# Changing side chains on a minibinder against a putative TetR family regulator

The starting design was a 63-residue minibinder that laid its first and third helices against a largely helical surface of a putative TetR family transcriptional regulator from Actinomycetes. None of these binders was made or tested, and all structures and outcomes were computed.

Target sequence: MAESTRRTEIMEAVERLLTRGGINAVTMRAVAAEADVSLRLVQYYGSTKDELLEAVLDRLANKSVERWQARARQQGYESPLEVIKAFLDEALPTDRESQDFHRVGVSMEGLAITDPDMAGRAYQKHLSGLGDHLSGVLQSSGLSATAARCLAMEVMGLAHGVGTLLMAGQLSETDAQTLNRNYLERLGPQLPP

Starting binder sequence: SFYYVYKYMAKYSKGSPELKKYFKEFLELLKKADLKDSEDIKELYKIYRKFMKALRKVEKAKQ

Here is the predicted structure of the unmutated complex.
């Protein structure tokens, strides 16, 4: 209980630092200060910055996927189109948690582009896991492996792009939802019933 | 890979006998499956969809 709470406080401190100042804001000392704990306690939960970032990204990715799956369950989860709709709805950064995850993802993407050797393994694993899941859903509906992969990448690209434009003030929430709905209407005929 | 599917099923499998049954079926098929074979992928996702439907029933019963 107390150990779980301290770990959570430290992970949340890393999240806040990432959101405010990106990767460069995350140092072991900054995390300790942000969480109001000793440096030794931070080091207990992660001996390096990279270990803390990996743990935080894994935690955030799991929460995002769980929210997606919960949303899919509520929407009917009977068809590939319903699964993709739930994915697009969850990816749209309309609440604090989804906005924070989107910011962290943009920071990790920027790092992966500018320094491919840096620790972004949890983010790469997350992107791979999403792609594999969406591809699997699409393959299960009858698409070839290649077509399913391409469409999965298209869906992920749309989700990322719409979310970024929304957070950048280029789309209202209503317009972003309309854009996603119009996409799903075009996508539906490409999928078996 | 079935990374997110497995993690999700494992987390919720204890919620009912039906959920345990589908998770067991999934694991048994996964042992035999050729993950390059589209038909095996389809069957694994069919079990997963049944699991998700069963999970929705459990969640409704708790509301």
């Amino acid at each position: 209980m107390a150990e779980s709470t301290r770990r959570t406080e430290i992970m949340e401190a890393v999240e806040r630092l990432l959101t405010r100042g990106g990767i460069n804001a995350v140092t072991m000392r900054a995390v300790a200060a942000e969480a109001d704990v000793s440096l030794r306690l931070v080091q207990y939960y992660g001996s390096t910055k990279d270990e803390l970032l990996e743990a935080v990204l894994d935690r955030l990715a799991n929460k995002s996927v769980e929210r997606w799956q919960a949303r899919a369950r509520q929407q009917g989860y009977e068809s590939p189109l319903e699964v993709i709709k739930a994915f697009l709805d969850e990816a749209l950064p309309t609440d604090r948690e989804s906005q924070d995850f989107h910011r962290v993802g943009v920071s990790m993407e920027g790092l992966a582009i500018t320094d491919p050797d840096m620790a972004g393994r949890a983010y790469q694993k997350h992107l791979s896991g999403l792609g594999d899941h969406l591809s699997g859903v699409l393959q299960s509906s009858g698409l070839s492996a290649t077509a399913a992969r391409c469409l999965a990448m298209e869906v992920m690209g749309l989700a990322h792009g719409v979310g970024t434009l929304l957070m950048a003030g280029q789309l209202s929430e209503t317009d972003a939802q309309t854009l996603n709905r119009n996409y799903l209407e075009r996508l539906g005929p490409q999928l078996p019933p | 890979s079935f990374y997110y599917v497995y993690k999700y099923m494992a987390k919720y499998s204890k919620g009912s006998p039906e959920l345990k049954k589908y998770f067991k079926e999934f694991l048994e098929l996964l042992k035999k499956a050729d993950l390059k074979d589209s038909e095996d992928i389809k069957e694994l996702y069919k079990i997963y969809r049944k699991f998700m439907k069963a999970l929705r029933k459990v969640e409704k019963a708790k509301q």

On binder helix 1, Tyr4 sat against target Val65, His126 and Gly129, while Tyr8 reached target Glu66, Gln69 and Arg73. On helix 3, binder Tyr45 and Tyr48 met target His133, and binder Arg49 and Met52 rested on target Tyr77. Binder Lys11 and Glu59 formed salt bridges with target Glu66 and Arg73, respectively.

Each round changed the binder that was then the running best and was judged against it.

## Round 1: Tyr8Phe

For Tyr8Phe, predicted binding held steady. Removing the hydroxyl from this helix 1 residue cost the hydrogen bond to target Arg73 and the packing against target Glu66, while the ring stayed on target Gln69. The hydroxyl apparently added little. The starting design remained the running best.

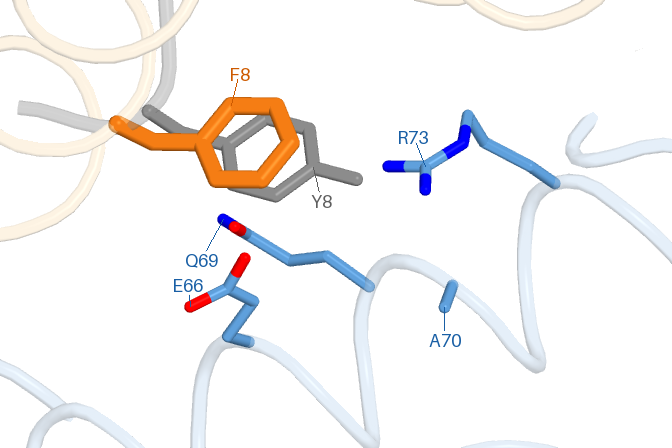
Tyr8Phe beside target Glu66, Gln69 and Arg73, with the old side chain gray, the new one orange and target residues blue. In every panel, a dashed line is a polar contact in that particular model; the discussion ignores those that don't recur across predictions.

## Round 2: Val5Ala

Adding Val5Ala was predicted to make binding much tighter. Both side chains only grazed target His133 from helix 1, so direct contacts did not explain the gain. Nearby, binder Tyr4 gained packing against target Ala61 and Asn62, and binder Tyr3 left target Lys125 to hydrogen-bond with Asn62, although helix 3 lost some packing. The smaller alanine may have let helix 1 settle more favorably. Val5Ala was carried forward.

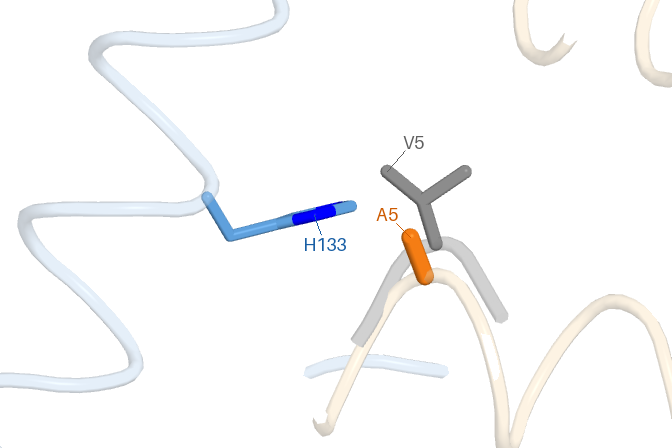
Val5Ala beside target His133.

## Round 3: Tyr3Leu/Tyr4Gln/Ser38Pro

Tyr3Leu/Tyr4Gln/Ser38Pro greatly impaired predicted binding. The variant could not be placed reliably on the target, leaving its contacts unknown. Previously, binder Tyr3 had hydrogen-bonded to target Asp58 and Asn62, and binder Tyr4 had covered a broad patch including target Val65, Leu130 and His133. Glutamine lacks that aromatic surface, and proline could have disturbed helix 3, but the effects could not be separated. The changes were dropped.

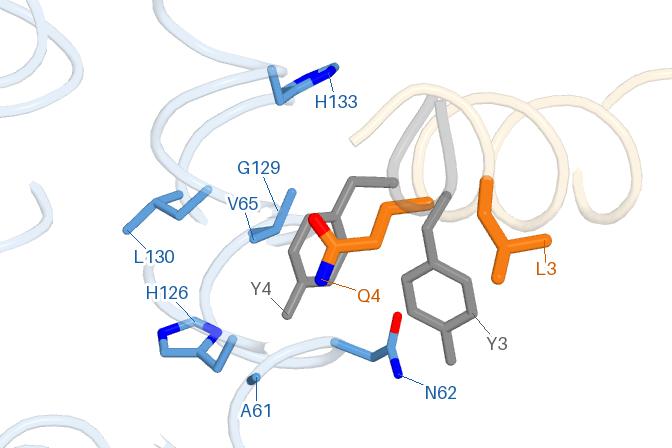
Tyr4Gln and Tyr3Leu laid onto the earlier design's pose, near target Asn62, Val65, His126 and His133.

## Round 4: Tyr4Leu/Met52Gln/Arg56Met

For Tyr4Leu/Met52Gln/Arg56Met, computed binding was far lower. Binder Leu4 touched only target His133, giving up the tyrosine's wide footprint and its hydrogen bond to target His126. On helix 3, binder Gln52 hydrogen-bonded to target Gln69 and Arg73, while binder Met56 replaced a hydrogen bond to the Arg73 backbone with packing. Losing the tyrosine was a plausible cause, though it was not isolated. The running best stood.

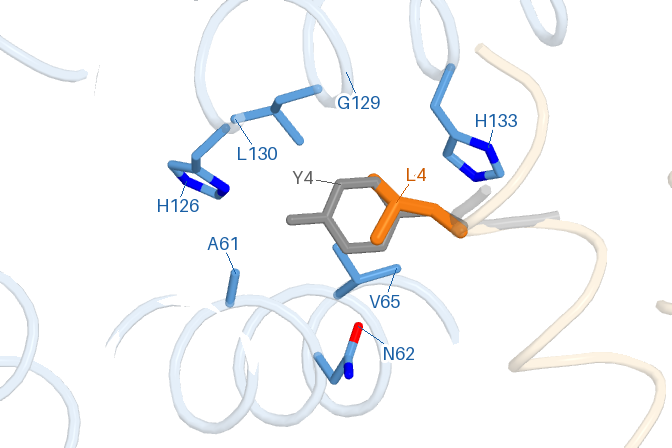
Tyr4Leu among target Ala61, Val65, His126, Leu130 and His133.

## Round 5: Tyr8Glu/Lys42Arg/Arg49Val

Adding Tyr8Glu/Lys42Arg/Arg49Val was expected to tighten binding. Binder Glu8 formed a salt bridge with target Arg73 and a hydrogen bond with target Gln69, both natural pairings for a carboxylate. On helix 3, binder Arg42 hydrogen-bonded to the backbone of target Gln139 and Leu143, where lysine had simply leaned on Gln139.

Binder Val49 stayed against target Tyr77 but lost the arginine's polar contacts, including a salt bridge to target Glu78. No single change could take the credit, and all three entered the running best.

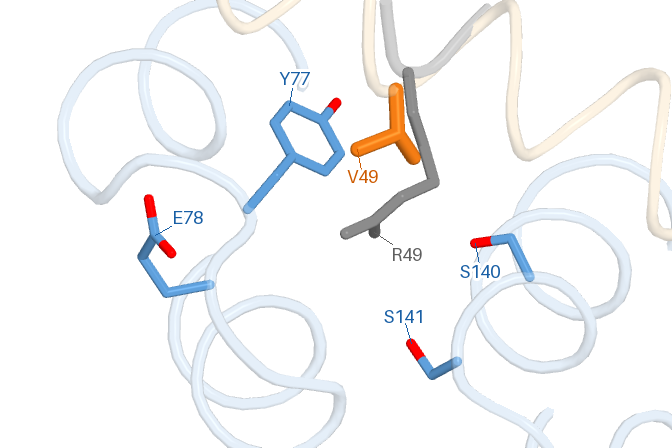
Arg49Val near target Tyr77, Glu78 and Ser140.

## Round 6: Asp37Asn/Met52Ala

Asp37Asn/Met52Ala improved modelled binding. Binder position 37, in a loop, had no lasting target contact before or after. On helix 3, Ala52 met target Arg73 and Tyr77 just as methionine had, so the contacts offered no clear explanation. Alanine has less flexibility to lose on binding, but removing the loop's negative charge could also have mattered. Both changes were kept.

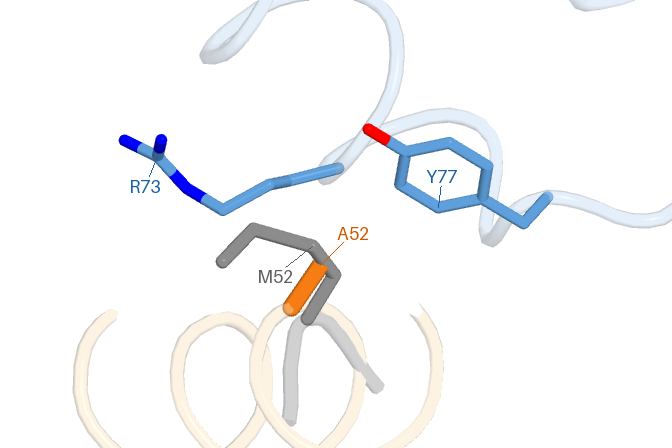
Met52Ala beside target Arg73 and Tyr77.

## Round 7: Ser1Lys/Glu8Trp

For Ser1Lys/Glu8Trp, predicted binding fell sharply. At the binder's N-terminus, Lys1 exchanged a backbone hydrogen bond to target Asp132 for a salt bridge. Binder Trp8 spread over target Val65, Glu66 and Gln69, but lost the glutamate's hydrogen bond to Gln69 and its charge pairing with target Arg73. The new contacts seemed a poor trade, and neither change was retained.

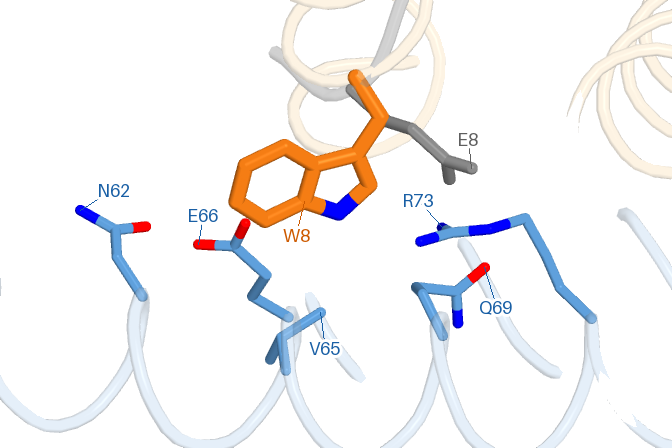
Glu8Trp near target Val65, Glu66, Gln69 and Arg73.

## Round 8: Glu8Trp

Adding Glu8Trp alone was predicted to make binding much weaker, so a large loss did not require Ser1Lys. The indole lay against target Glu66, Gln69 and Arg73 and even hydrogen-bonded to Gln69, yet it could not supply the salt bridge. Binder Tyr4 also lost contacts with target Asn62 and Gln69, suggesting that the bulk disturbed helix 1. The running best kept Glu8.

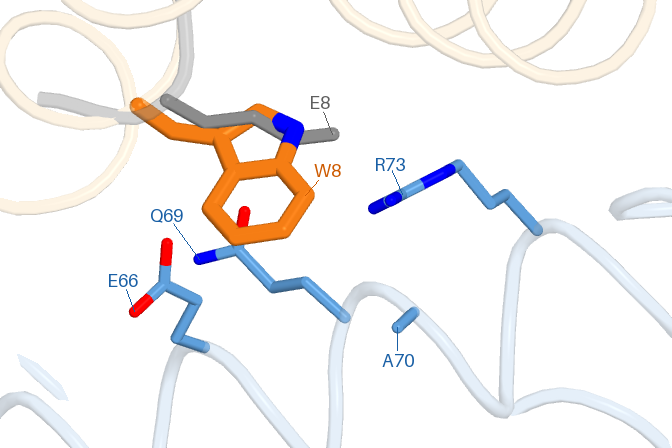
Glu8Trp beside target Glu66, Gln69, Ala70 and Arg73.

## Round 9: Leu55Val

Leu55Val hardly moved predicted binding. Late in helix 3, both leucine and the shorter valine rested against target Arg73. That contact apparently did not need the extra reach of leucine. With no clear gain, the running best was unchanged.

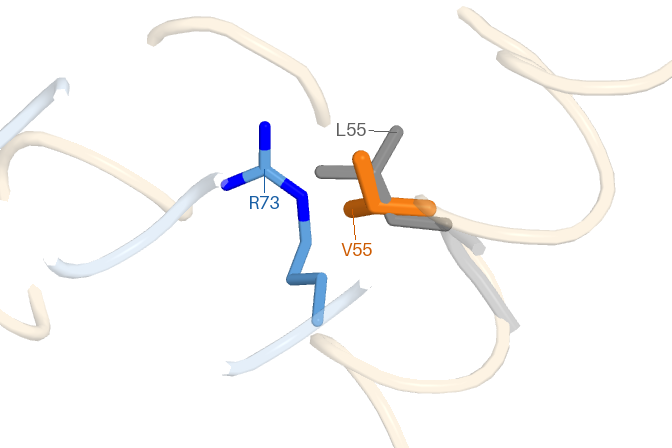
Leu55Val beside target Arg73.

## Round 10: Ser38Asn/Val49Ile

For Ser38Asn/Val49Ile, computed binding was far lower. Both helix 3 changes added contact: binder Asn38 settled on target Ala145, which serine had only brushed, and binder Ile49 reached target Val137 as well as Tyr77. Farther along, binder Arg56 lost its packing against target Gln74. The larger side chains may have nudged the helix out of place, though the blame could not be divided. Both were discarded.

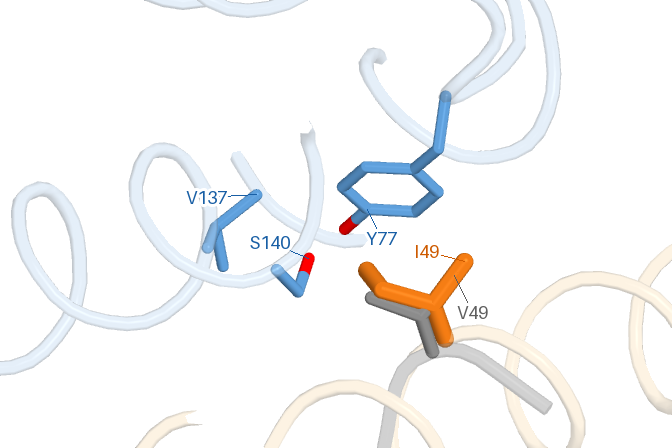
Val49Ile near target Tyr77, Val137 and Ser140.

## Round 11: Val49Leu

Adding Val49Leu was expected to weaken binding. Like isoleucine, leucine touched target Val137 in addition to Tyr77. Binder Lys46 came away from target Ser140, and binder Arg56 exchanged its contacts with target Gln74 for a salt bridge to target Glu78. This single change suggested that a hydrophobic side chain larger than valine unsettled other parts of helix 3. Val49 stayed.

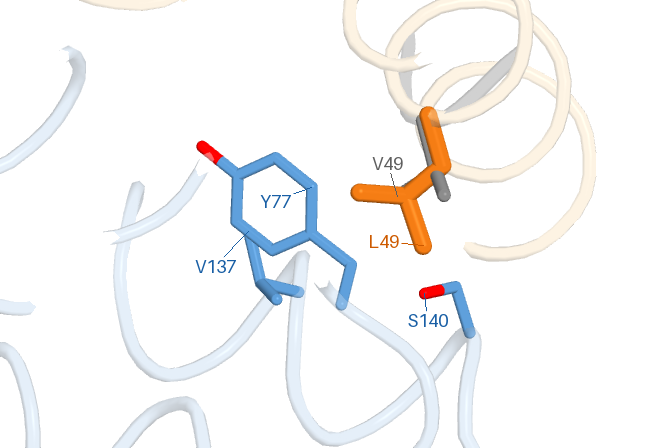
Val49Leu near target Tyr77, Val137 and Ser140.

## Round 12: Ala5Lys/Ser38Ala/Arg42Lys

Ala5Lys/Ser38Ala/Arg42Lys severely impaired modelled binding. Binder Lys5 reached from helix 1 to pack and hydrogen-bond with target His133, while binder Tyr45 lost its hold on that histidine. Neither Ala38 nor Lys42 stayed in touch with the target, so the arginine's bonds to the target backbone vanished. Crowding at position 5 would fit the earlier benefit of alanine, but losing Arg42 may also have hurt. The set was rejected.

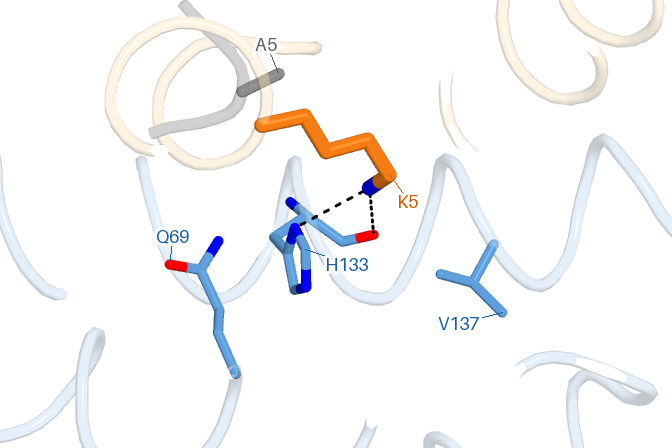
Ala5Lys near target Gln69, His133 and Val137.

## Round 13: Tyr3Glu

For Tyr3Glu, predicted binding stayed about level. By now this helix 1 tyrosine only skimmed target Asp58 and Asn62. Glutamate brought a like charge close to Asp58, while binder Lys7 gained a hydrogen bond to target Asn62. Any repulsion was apparently mild or offset. The running best retained Tyr3.

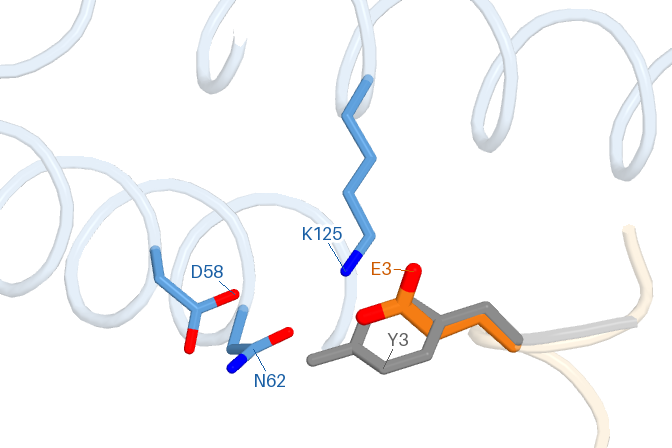
Tyr3Glu near target Asp58, Asn62 and Lys125.

## Round 14: Lys7Arg

Adding Lys7Arg was predicted to make little difference to binding. The arginine on helix 1 kept the lysine's contact with target Asn62 and added a salt bridge to target Glu66. Binder Lys11 already paired with that glutamate, which may have limited the value of another positive partner. The change was not adopted.

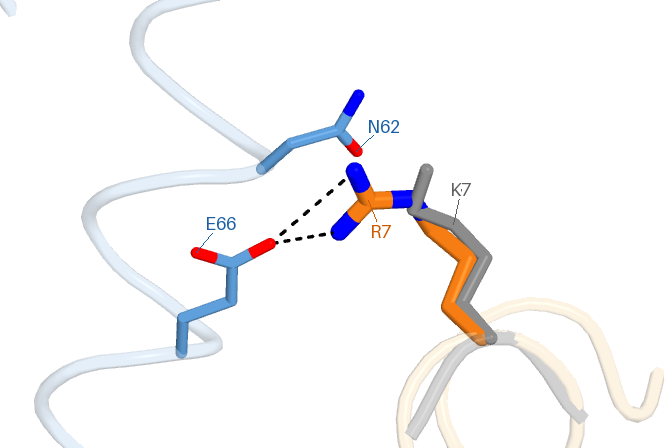
Lys7Arg beside target Asn62 and Glu66.

## Round 15: Ser1Lys/Tyr3Phe/Arg42Asn

Ser1Lys/Tyr3Phe/Arg42Asn reduced computed binding. Binder Lys1 again paired with target Asp132, and binder Phe3 leaned on target Lys125. The short Asn42 hydrogen-bonded to the backbone of target Ser140, replacing the arginine's bonds to target Gln139 and Leu143. The result was consistent with a useful role for Arg42 without proving it. None of the changes was kept.

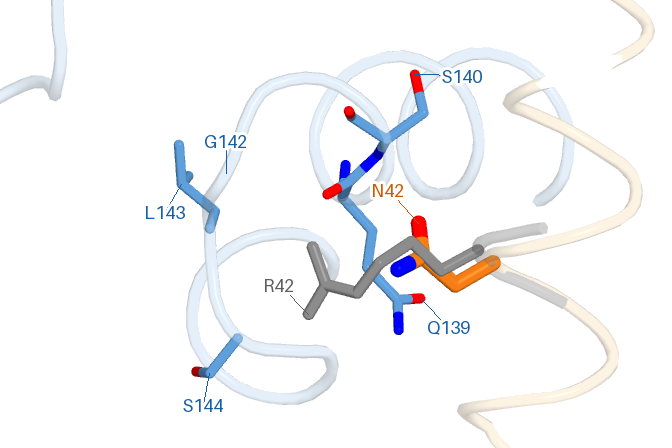
Arg42Asn near target Gln139, Ser140 and Leu143.

## Round 16: Glu8Ala

For Glu8Ala, predicted binding was much lower. Alanine scarcely reached target Gln69 and could not pair with target Arg73. New contacts from binder Lys11, Tyr12 and Tyr48 did not compensate. Since both a small and a large neutral replacement fared badly, the missing carboxylate was a likelier explanation than size alone. Glu8 remained.

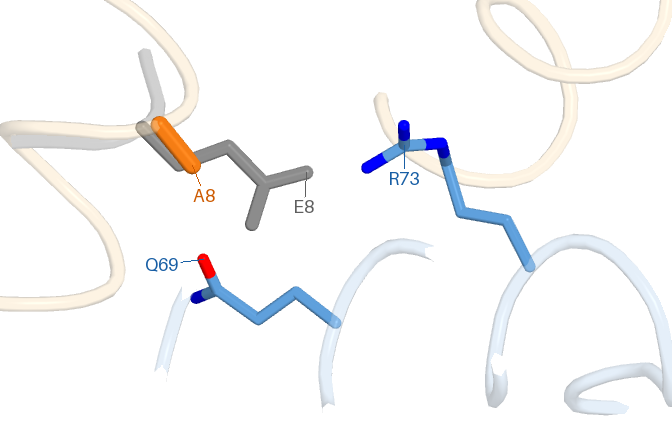
Glu8Ala beside target Gln69 and Arg73.

## The overall best: Val5Ala/Tyr8Glu/Asp37Asn/Lys42Arg/Arg49Val/Met52Ala

The design from round 6 finished as the best. It had a confidently modelled interface and was predicted to bind far better than the start.

Final binder sequence: SFYYAYKEMAKYSKGSPELKKYFKEFLELLKKADLKNSEDIRELYKIYVKFAKALRKVEKAKQ

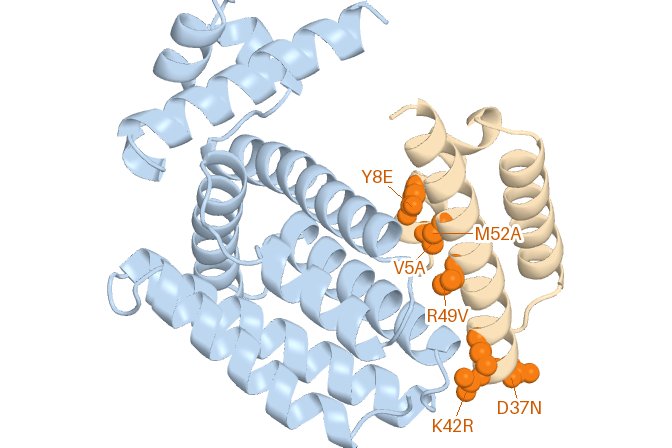
The final complex, with the target pale blue, the binder pale orange and side chains that differ from the start as orange spheres.

## What this target wants from a binder

On binder helix 1, the predictions most clearly favored a small alanine at position 5 and a glutamate at position 8, facing target Gln69 and Arg73. They also favored keeping Tyr4, with its broad packing and hydrogen bond to target His126, although it was only replaced alongside other changes.

On helix 3, they favored a compact valine at position 49 against target Tyr77. Arginine at 42, reaching the target backbone, and alanine at 52 had support only from combined changes. Binder Tyr45 and Tyr48 covered target His133 and Val137, and binder Arg56 and Glu59 held target Arg73 and Gln74, but none of these was varied alone.

Binder positions 3, 7 and 55 tolerated the single changes tried. The predictions argued against removing the charge at position 8, enlarging the side chain at 5, or putting a bulkier hydrophobic residue at 49, even when the replacement made new contacts.